The binder covered a patch of the DUF5615 family PIN-like protein from Chloroflexota made up of one helix, the strands beside it and nearby loops. Every structure and binding effect here was computed, not measured, and may be mistaken.

Target sequence: MSAPRFLFDVHLHKEAARQLRLKGIDVLHVGDIDLQDAPDSQIMAYAIQDGRAMVTCDEGYARFHYTFAEQDITHYGIVYFRMEDQCQSISIIVREIETIAKAAADAADLQDQLWRVSL

Starting minibinder, 70 residues: MSEAEFMKRIIENYPDPRARNFLSAMRYGADTGIPFERLRRAARKMVRRNFPDDPELAERLLREFEEHLR

The binder's second helix lay across target Y66 and the strand carrying L114 and R116, while its third ran past target E70, D72 and D112. Throughout, residues numbered 50 or lower are the binder's, and higher ones are the target's. Each trial modified the best design so far, called the working design.

## Trial 1: M46L

Binder M46, in the third helix, rested on target H65 and Q113 and hydrogen-bonded to Q113 through its backbone. Predicted binding with M46L improved greatly, and this became the working design.

L46 sat against H65 and A69. Elsewhere, binder M26 reached Y66, and N21 traded its bonds to the L114 and R116 backbone for one to Q113. The shorter, less flexible leucine probably fitted the target helix more snugly.

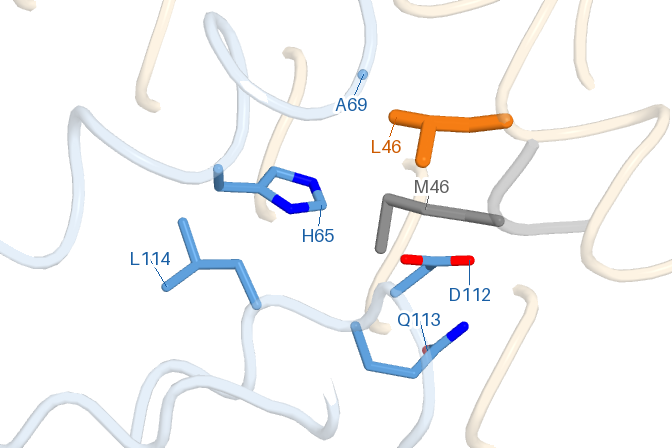
M46L near target H65, A69 and Q113, with the old side chain gray, the new one orange and target residues blue. Throughout, dashed lines are the polar contacts of just the one model drawn; the text follows the consensus of the predictions, so the two can differ.

## Trial 2: R49K

Binder R49 hydrogen-bonded to target T74 and formed a salt bridge with D112. In the model, R49K made the binder less sticky toward the target, so it was dropped.

Lysine kept the bridge but bonded to the I73 backbone instead of T74. Arginine's broader head may have spanned these loops better.

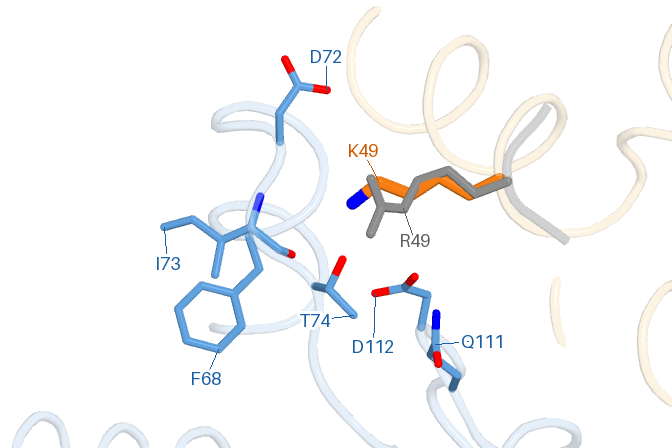
R49K with target I73, T74 and D112.

## Trial 3: S24A+R41Q+L46Q+N50L

Binder S24 hydrogen-bonded to target R116, R41 paired with E70, L46 lay against H65 and A69, and N50 grazed Q111 through Q113. This variant's interface was predicted to bind far worse.

No reliable binding arrangement emerged. Losing a hydroxyl, a charge and a greasy contact together could explain that, but no single swap can be blamed.

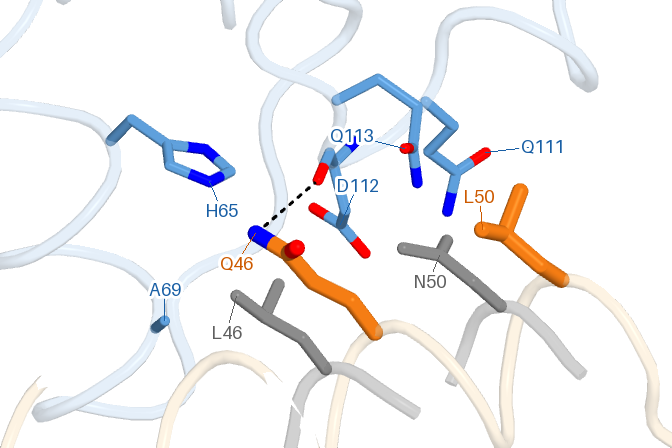
L46Q and N50L near target H65, A69 and Q113.

## Trial 4: E3Q+R18H+S24N+I34V

Binder E3 formed salt bridges with target R82 and R116, R18 touched D109 and Q113, S24 bonded to R116, and I34 leaned on Y66. The result was likely a much poorer binder than the working design.

H18 retained D109 and V34 retained Y66, but Q3 and N24 only brushed R116 and L119. The weakened hold on R116 was a plausible cause.

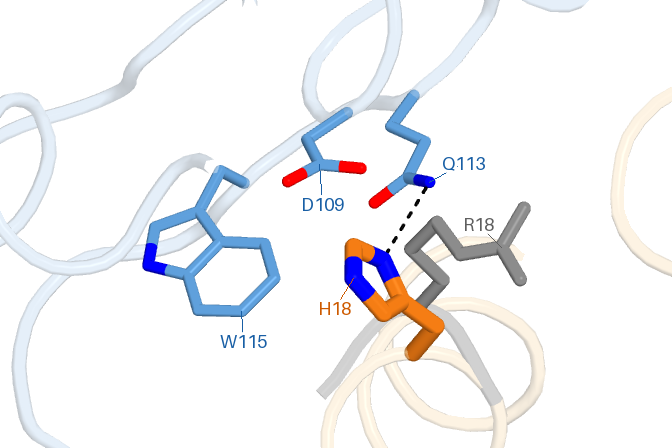
R18H with target D109, Q113 and W115.

## Trial 5: M7R

Binder M7, in the first helix, had no lasting target contact in the working design. Computed binding with M7R worsened.

R7 reached target L119, and binder R38 gained a hydrogen bond to T67. These added contacts did not explain the decline.

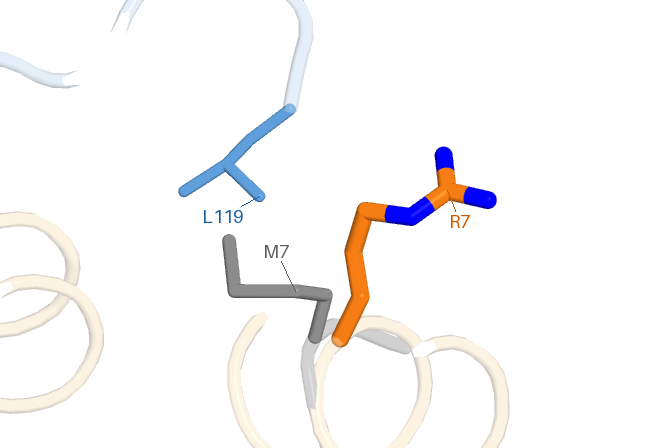
M7R beside target L119.

## Trial 6: T32I

Binder T32, at the end of the second helix, had no consistent partner on the target. T32I left the modelled binder about as sticky as before and was not kept.

I32 nestled against E59 and R63, with a backbone hydrogen bond to R63. Covering these charged residues apparently added little on its own.

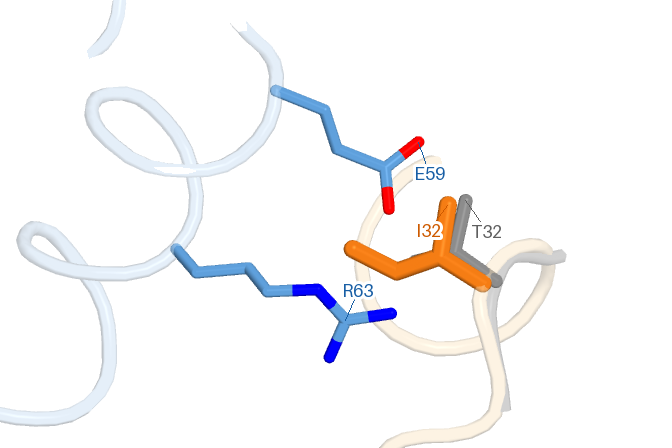
T32I with target E59 and R63.

## Trial 7: R18A+N21E+S24N+N50Q

Binder R18 touched target D109 and Q113, N21 bonded to Q113 and rested on W115, S24 held R116, and N50 skimmed Q111 through Q113. The variant was predicted to bind far worse.

The model could not place it with confidence. The swaps may have disrupted hydrogen bonding along the target strand while adding negative charge near D109 and D112.

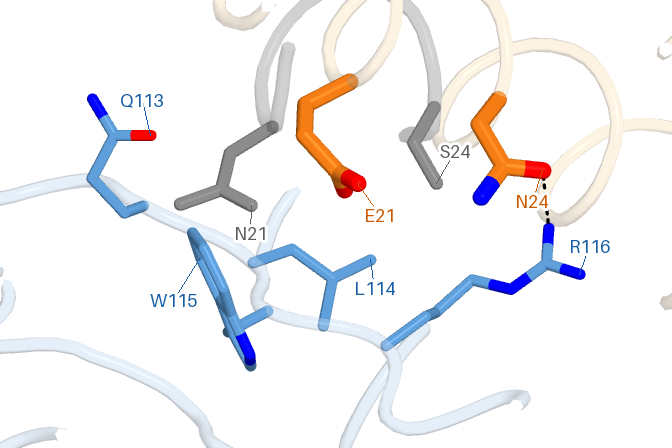
N21E and S24N along target Q113, L114, W115 and R116.

## Trial 8: E3P+A25I+Y28F+L46F

Binder E3 paired with target R82 and R116, and A25 met Y66 and L114. Y28 lay against E59, Y80 and R116, and L46 against H65 and A69. This combination was likely a much poorer binder than the working design.

It had no dependable docked structure. Extra bulk at 25 and 46 may have crowded the interface, though the swaps could not be judged separately.

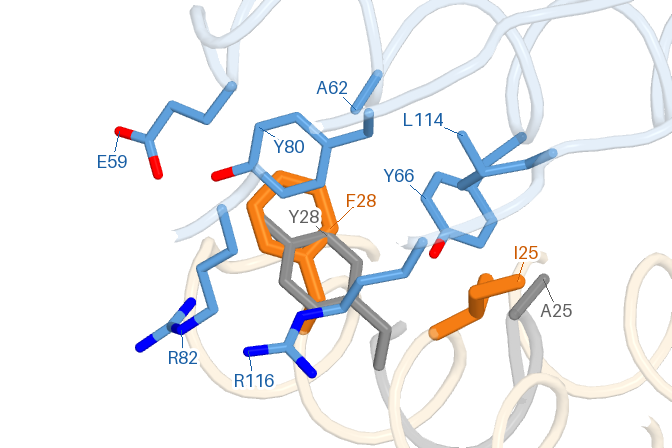
Y28F and A25I among target Y66, Y80, L114 and R116.

## Trial 9: G29S

Binder G29, in the second helix, made a backbone hydrogen bond to target Y66. Predicted binding with G29S worsened sharply.

Serine pressed against Y66 and hydrogen-bonded to it, but contacts shifted along the helix: S24 lost its backbone bond to R116, and R18 and N21 let go of Q113. There was probably too little room for a side chain, even one offering a hydrogen bond.

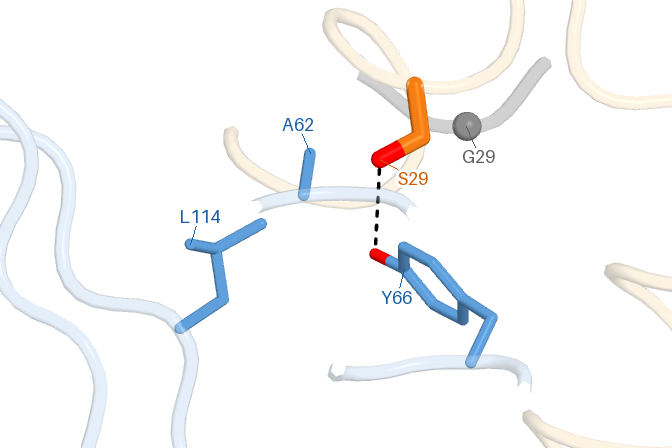
G29S with target A62, Y66 and L114.

## Trial 10: E3R+S24D+A25K+L46K

Binder E3 bridged to target R82 and R116, S24 bonded to R116, A25 sat by Y66 and L114, and L46 by H65 and A69. These swaps rendered the binder far less sticky in the prediction.

No trustworthy placement was found. An arginine facing arginines could have been repelled, and lysines in snug nonpolar sites would be costly to bury.

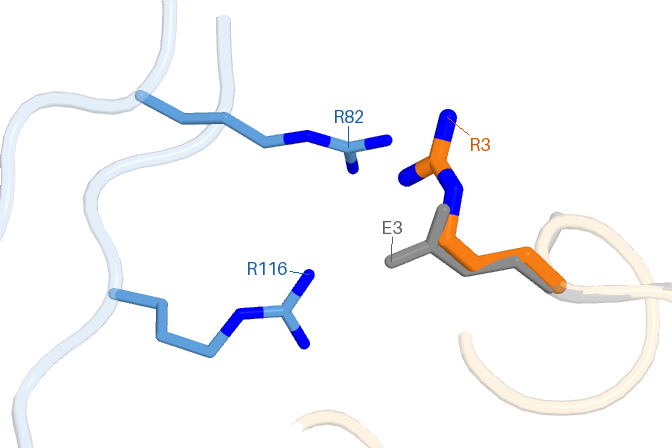
E3R near target R82 and R116, with the variant overlaid on the earlier design's pose.

## Trial 11: E3Q+P17E+N21Q+R41F

Binder E3 paired with target R82 and R116, P17 grazed W115, N21 met Q113 and W115, and R41 paired with E70. The computed interface bound far worse.

Its position on the target was uncertain. Removing charge partners on both sides of the patch may have contributed.

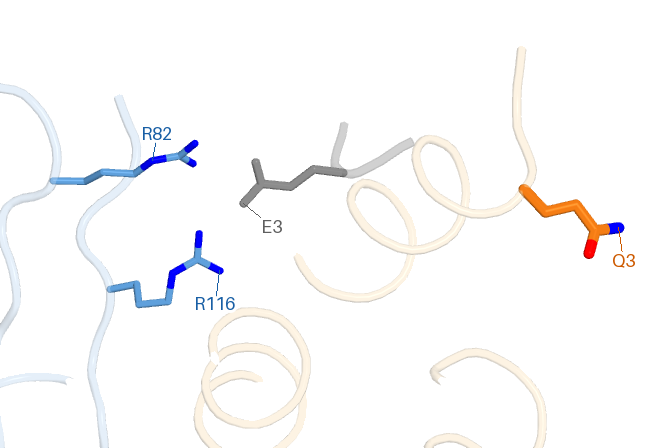
E3Q near target R82 and R116, with the variant superposed on the earlier design's pose.

## Trial 12: E3V+N21T+K45E+R49K

Binder E3 engaged target R82 and R116, and N21 engaged Q113 and W115. K45 held the E70 backbone and paired with D72, while R49 held T74 and D112. The variant was likely a far poorer binder than the working design.

It docked differently, with V3 on W115, T21 at D112, and neither E45 nor K49 in steady contact. Reversing the charge beside acidic D72 may have helped dislodge the third helix.

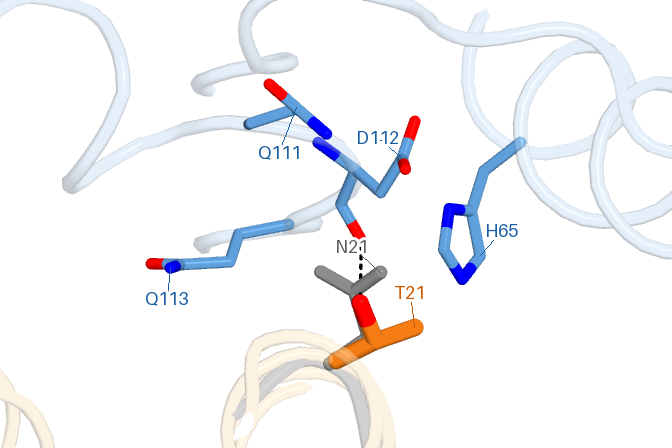
N21T near target Q111, D112 and Q113, with the old binder overlaid on the new pose.

## Trial 13: Y28F+T32I+R49K+N50L

Binder Y28 lay against target E59, Y80 and R116, and T32 had no steady partner. R49 held T74 and D112, and N50 skimmed Q111 through Q113. Predicted binding improved, and all four swaps entered the working design.

F28 settled among A62, Y80, L114 and R116, I32 met E59 and R63, K49 kept the D112 bridge, and L50 remained marginal. Binder N21 also bonded to the L114 backbone, and R38 to T67.

Alone, T32I had been neutral and R49K harmful. A ring without a hydroxyl may have suited this largely nonpolar spot, but N50L or the combination could also have been responsible.

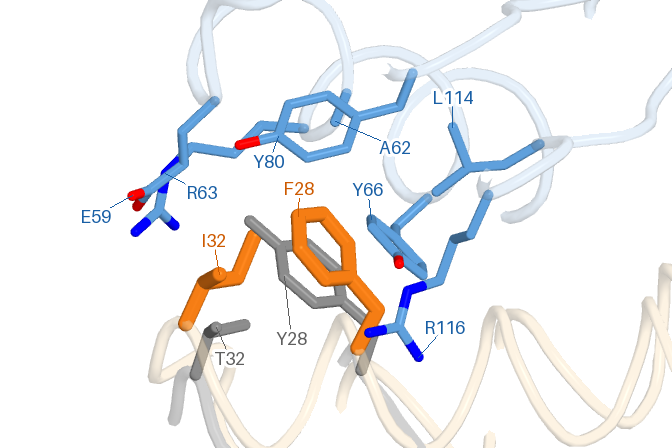
Y28F and T32I with target E59, A62, R63, Y80, L114 and R116.

## Trial 14: G29A

Binder G29 still had its backbone hydrogen bond to target Y66. G29A made the modelled binder far less sticky.

The new methyl group touched Y66, the backbone bond disappeared, and binder S24 lost a hydrogen bond to R116. Together with the serine result, this suggested that only glycine let the helix lie close enough to Y66.

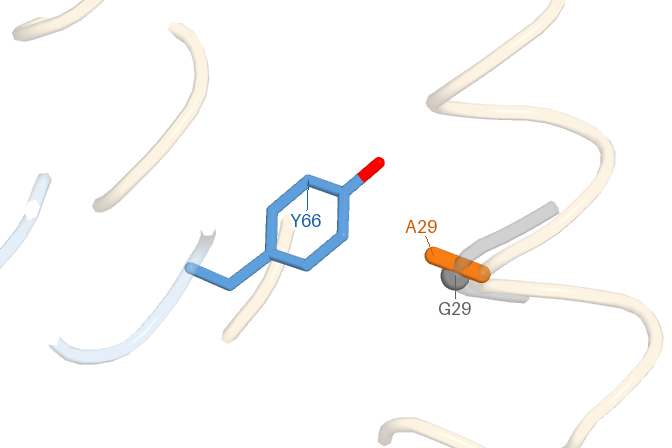
G29A beside target Y66.

## Trial 15: N21R+F28Y+L39F+L50K

Binder N21 bonded to target Q113 and the L114 backbone and touched W115. F28 sat among A62, Y80, L114 and R116, L39 rested on Y66, and L50 skimmed Q111 through Q113. This interface was predicted to bind far worse.

R21 kept only W115, and F39 stayed on Y66. Y28 bonded to Y80 but left A62 and L114, while K50 bonded to the backbone of A108, D109 and Q111. The new bonds apparently did not repay the losses, which included binder R41's bridge to E70.

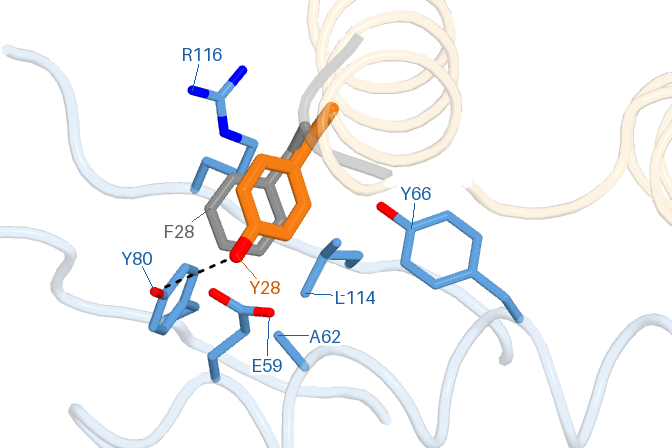
F28Y among target A62, Y66, Y80, L114 and R116.

## Trial 16: F28Y+I32S+R38E+K45E

Binder F28 occupied its site by target A62 and L114, and I32 covered E59 and R63. R38 held T67 and E70, while K45 lay along A69 and E70 and paired with D72. The result was likely a much poorer binder than the working design.

Y28 again bonded to Y80 and left A62 and L114, and S32 made only glancing contact. E38 now faced E70 and E45 faced D72, so repulsion probably accounted for part of the drop.

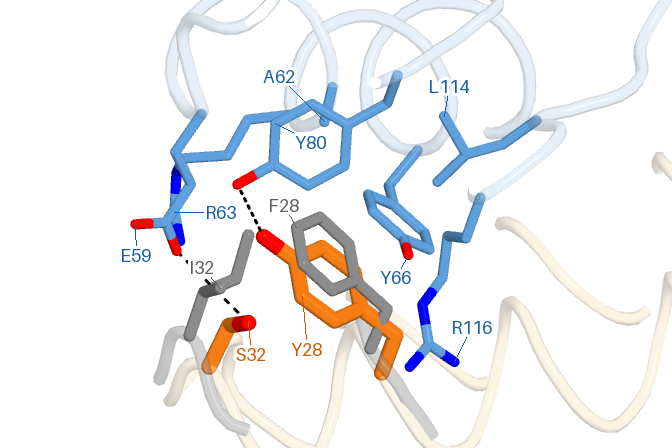
F28Y and I32S with target E59, R63, Y80 and R116.

## Trial 17: S24N+F28D+K49N+L50F

Binder S24 bonded to target R116, F28 contacted A62, Y80, L114 and R116, K49 paired with D112, and L50 grazed Q111 through Q113. Computed binding worsened greatly.

N24 still bonded to R116, though no longer through its backbone. D28 formed salt bridges with R82 and R116, N49 lost contact, and F50 met D112 and Q113. The new charge pairs seemingly could not replace the lost aromatic packing and D112 bridge.

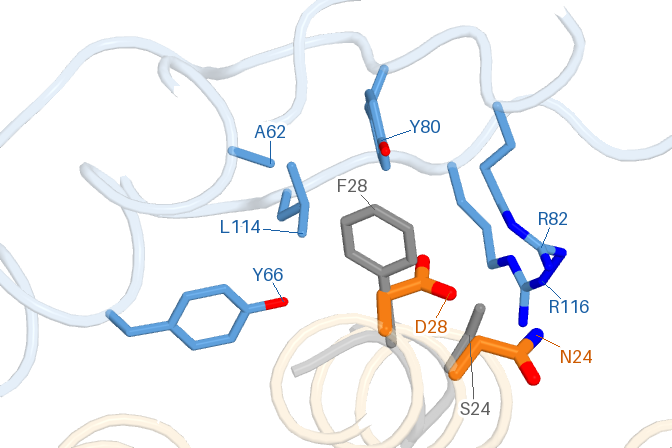
F28D and S24N near target Y80, R82, L114 and R116.

## Trial 18: E3D+R18N+A25P+L50V

Binder E3 paired with target R116, A25 met Y66 and L114, and R18 and L50 made only faint contact around Q113. These swaps were predicted to leave the binder far less sticky.

D3, N18 and P25 kept the same partners, while V50 drew away and N21 lost its bond to the L114 backbone. Such small changes explained little, but proline lacks a backbone NH and may have strained the second helix.

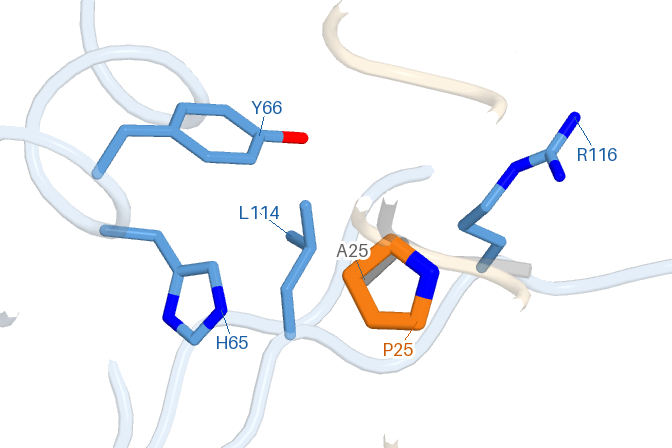
A25P with target H65, Y66, L114 and R116.

## Trial 19: I32L

Binder I32 lay against target E59 and R63, with a backbone bond to R63. The I32L interface was predicted to bind about the same, so isoleucine stayed.

Leucine reproduced those contacts, suggesting that side-chain branching mattered little here.

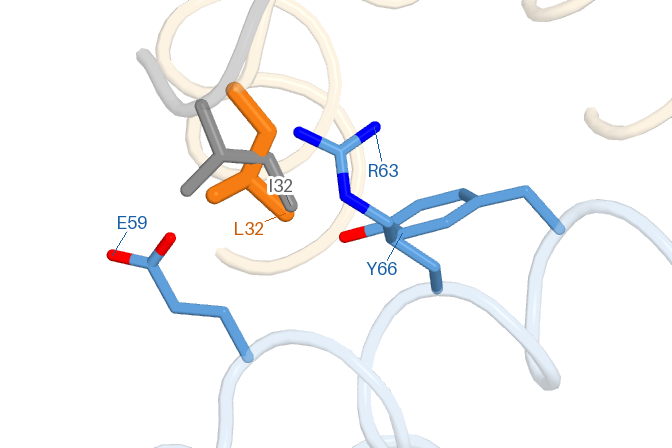
I32L with target E59, R63 and Y66.

## What the target wants

The best design came from trial 13. It carried Y28F+T32I+M46L+R49K+N50L, had a confidently modelled interface, and was predicted to bind far better than the start.

Final sequence: MSEAEFMKRIIENYPDPRARNFLSAMRFGADIGIPFERLRRAARKLVRKLFPDDPELAERLLREFEEHLR

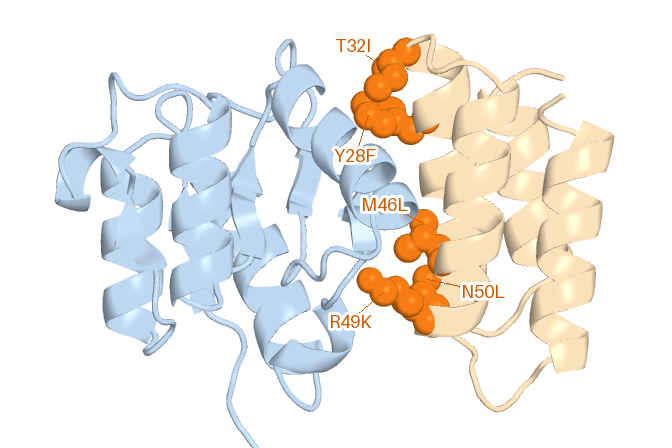
The final complex, with the target pale blue, the binder pale orange and side chains that differ from the start as orange spheres.

The predictions favored a close, mostly nonpolar fit against the target helix. The clearest evidence, from single swaps, was for leucine at binder 46 against H65 and A69, and glycine at 29 against Y66. Binder A25, M26, I34 and L39 also surrounded Y66. Phenylalanine at 28 suited the site between A62, Y80 and L114, although it was never tested alone. Position 32 accepted threonine, isoleucine or leucine.

Around that core, the favored designs kept small polar residues, N21 and S24, bonding along target Q113 to R116, with acidic E3 facing R116. Positive residues at 38, 41, 45 and 49 matched target E70, D72 and D112, and arginine did better than lysine at 49 when compared directly.

The predictions argued against any side chain at 29 and against arginine at 7. Less directly, since those swaps came in groups, they disfavored bulk or proline at 25, polar residues at 46, replacing N21 or S24, and acids facing the target's acidic edge.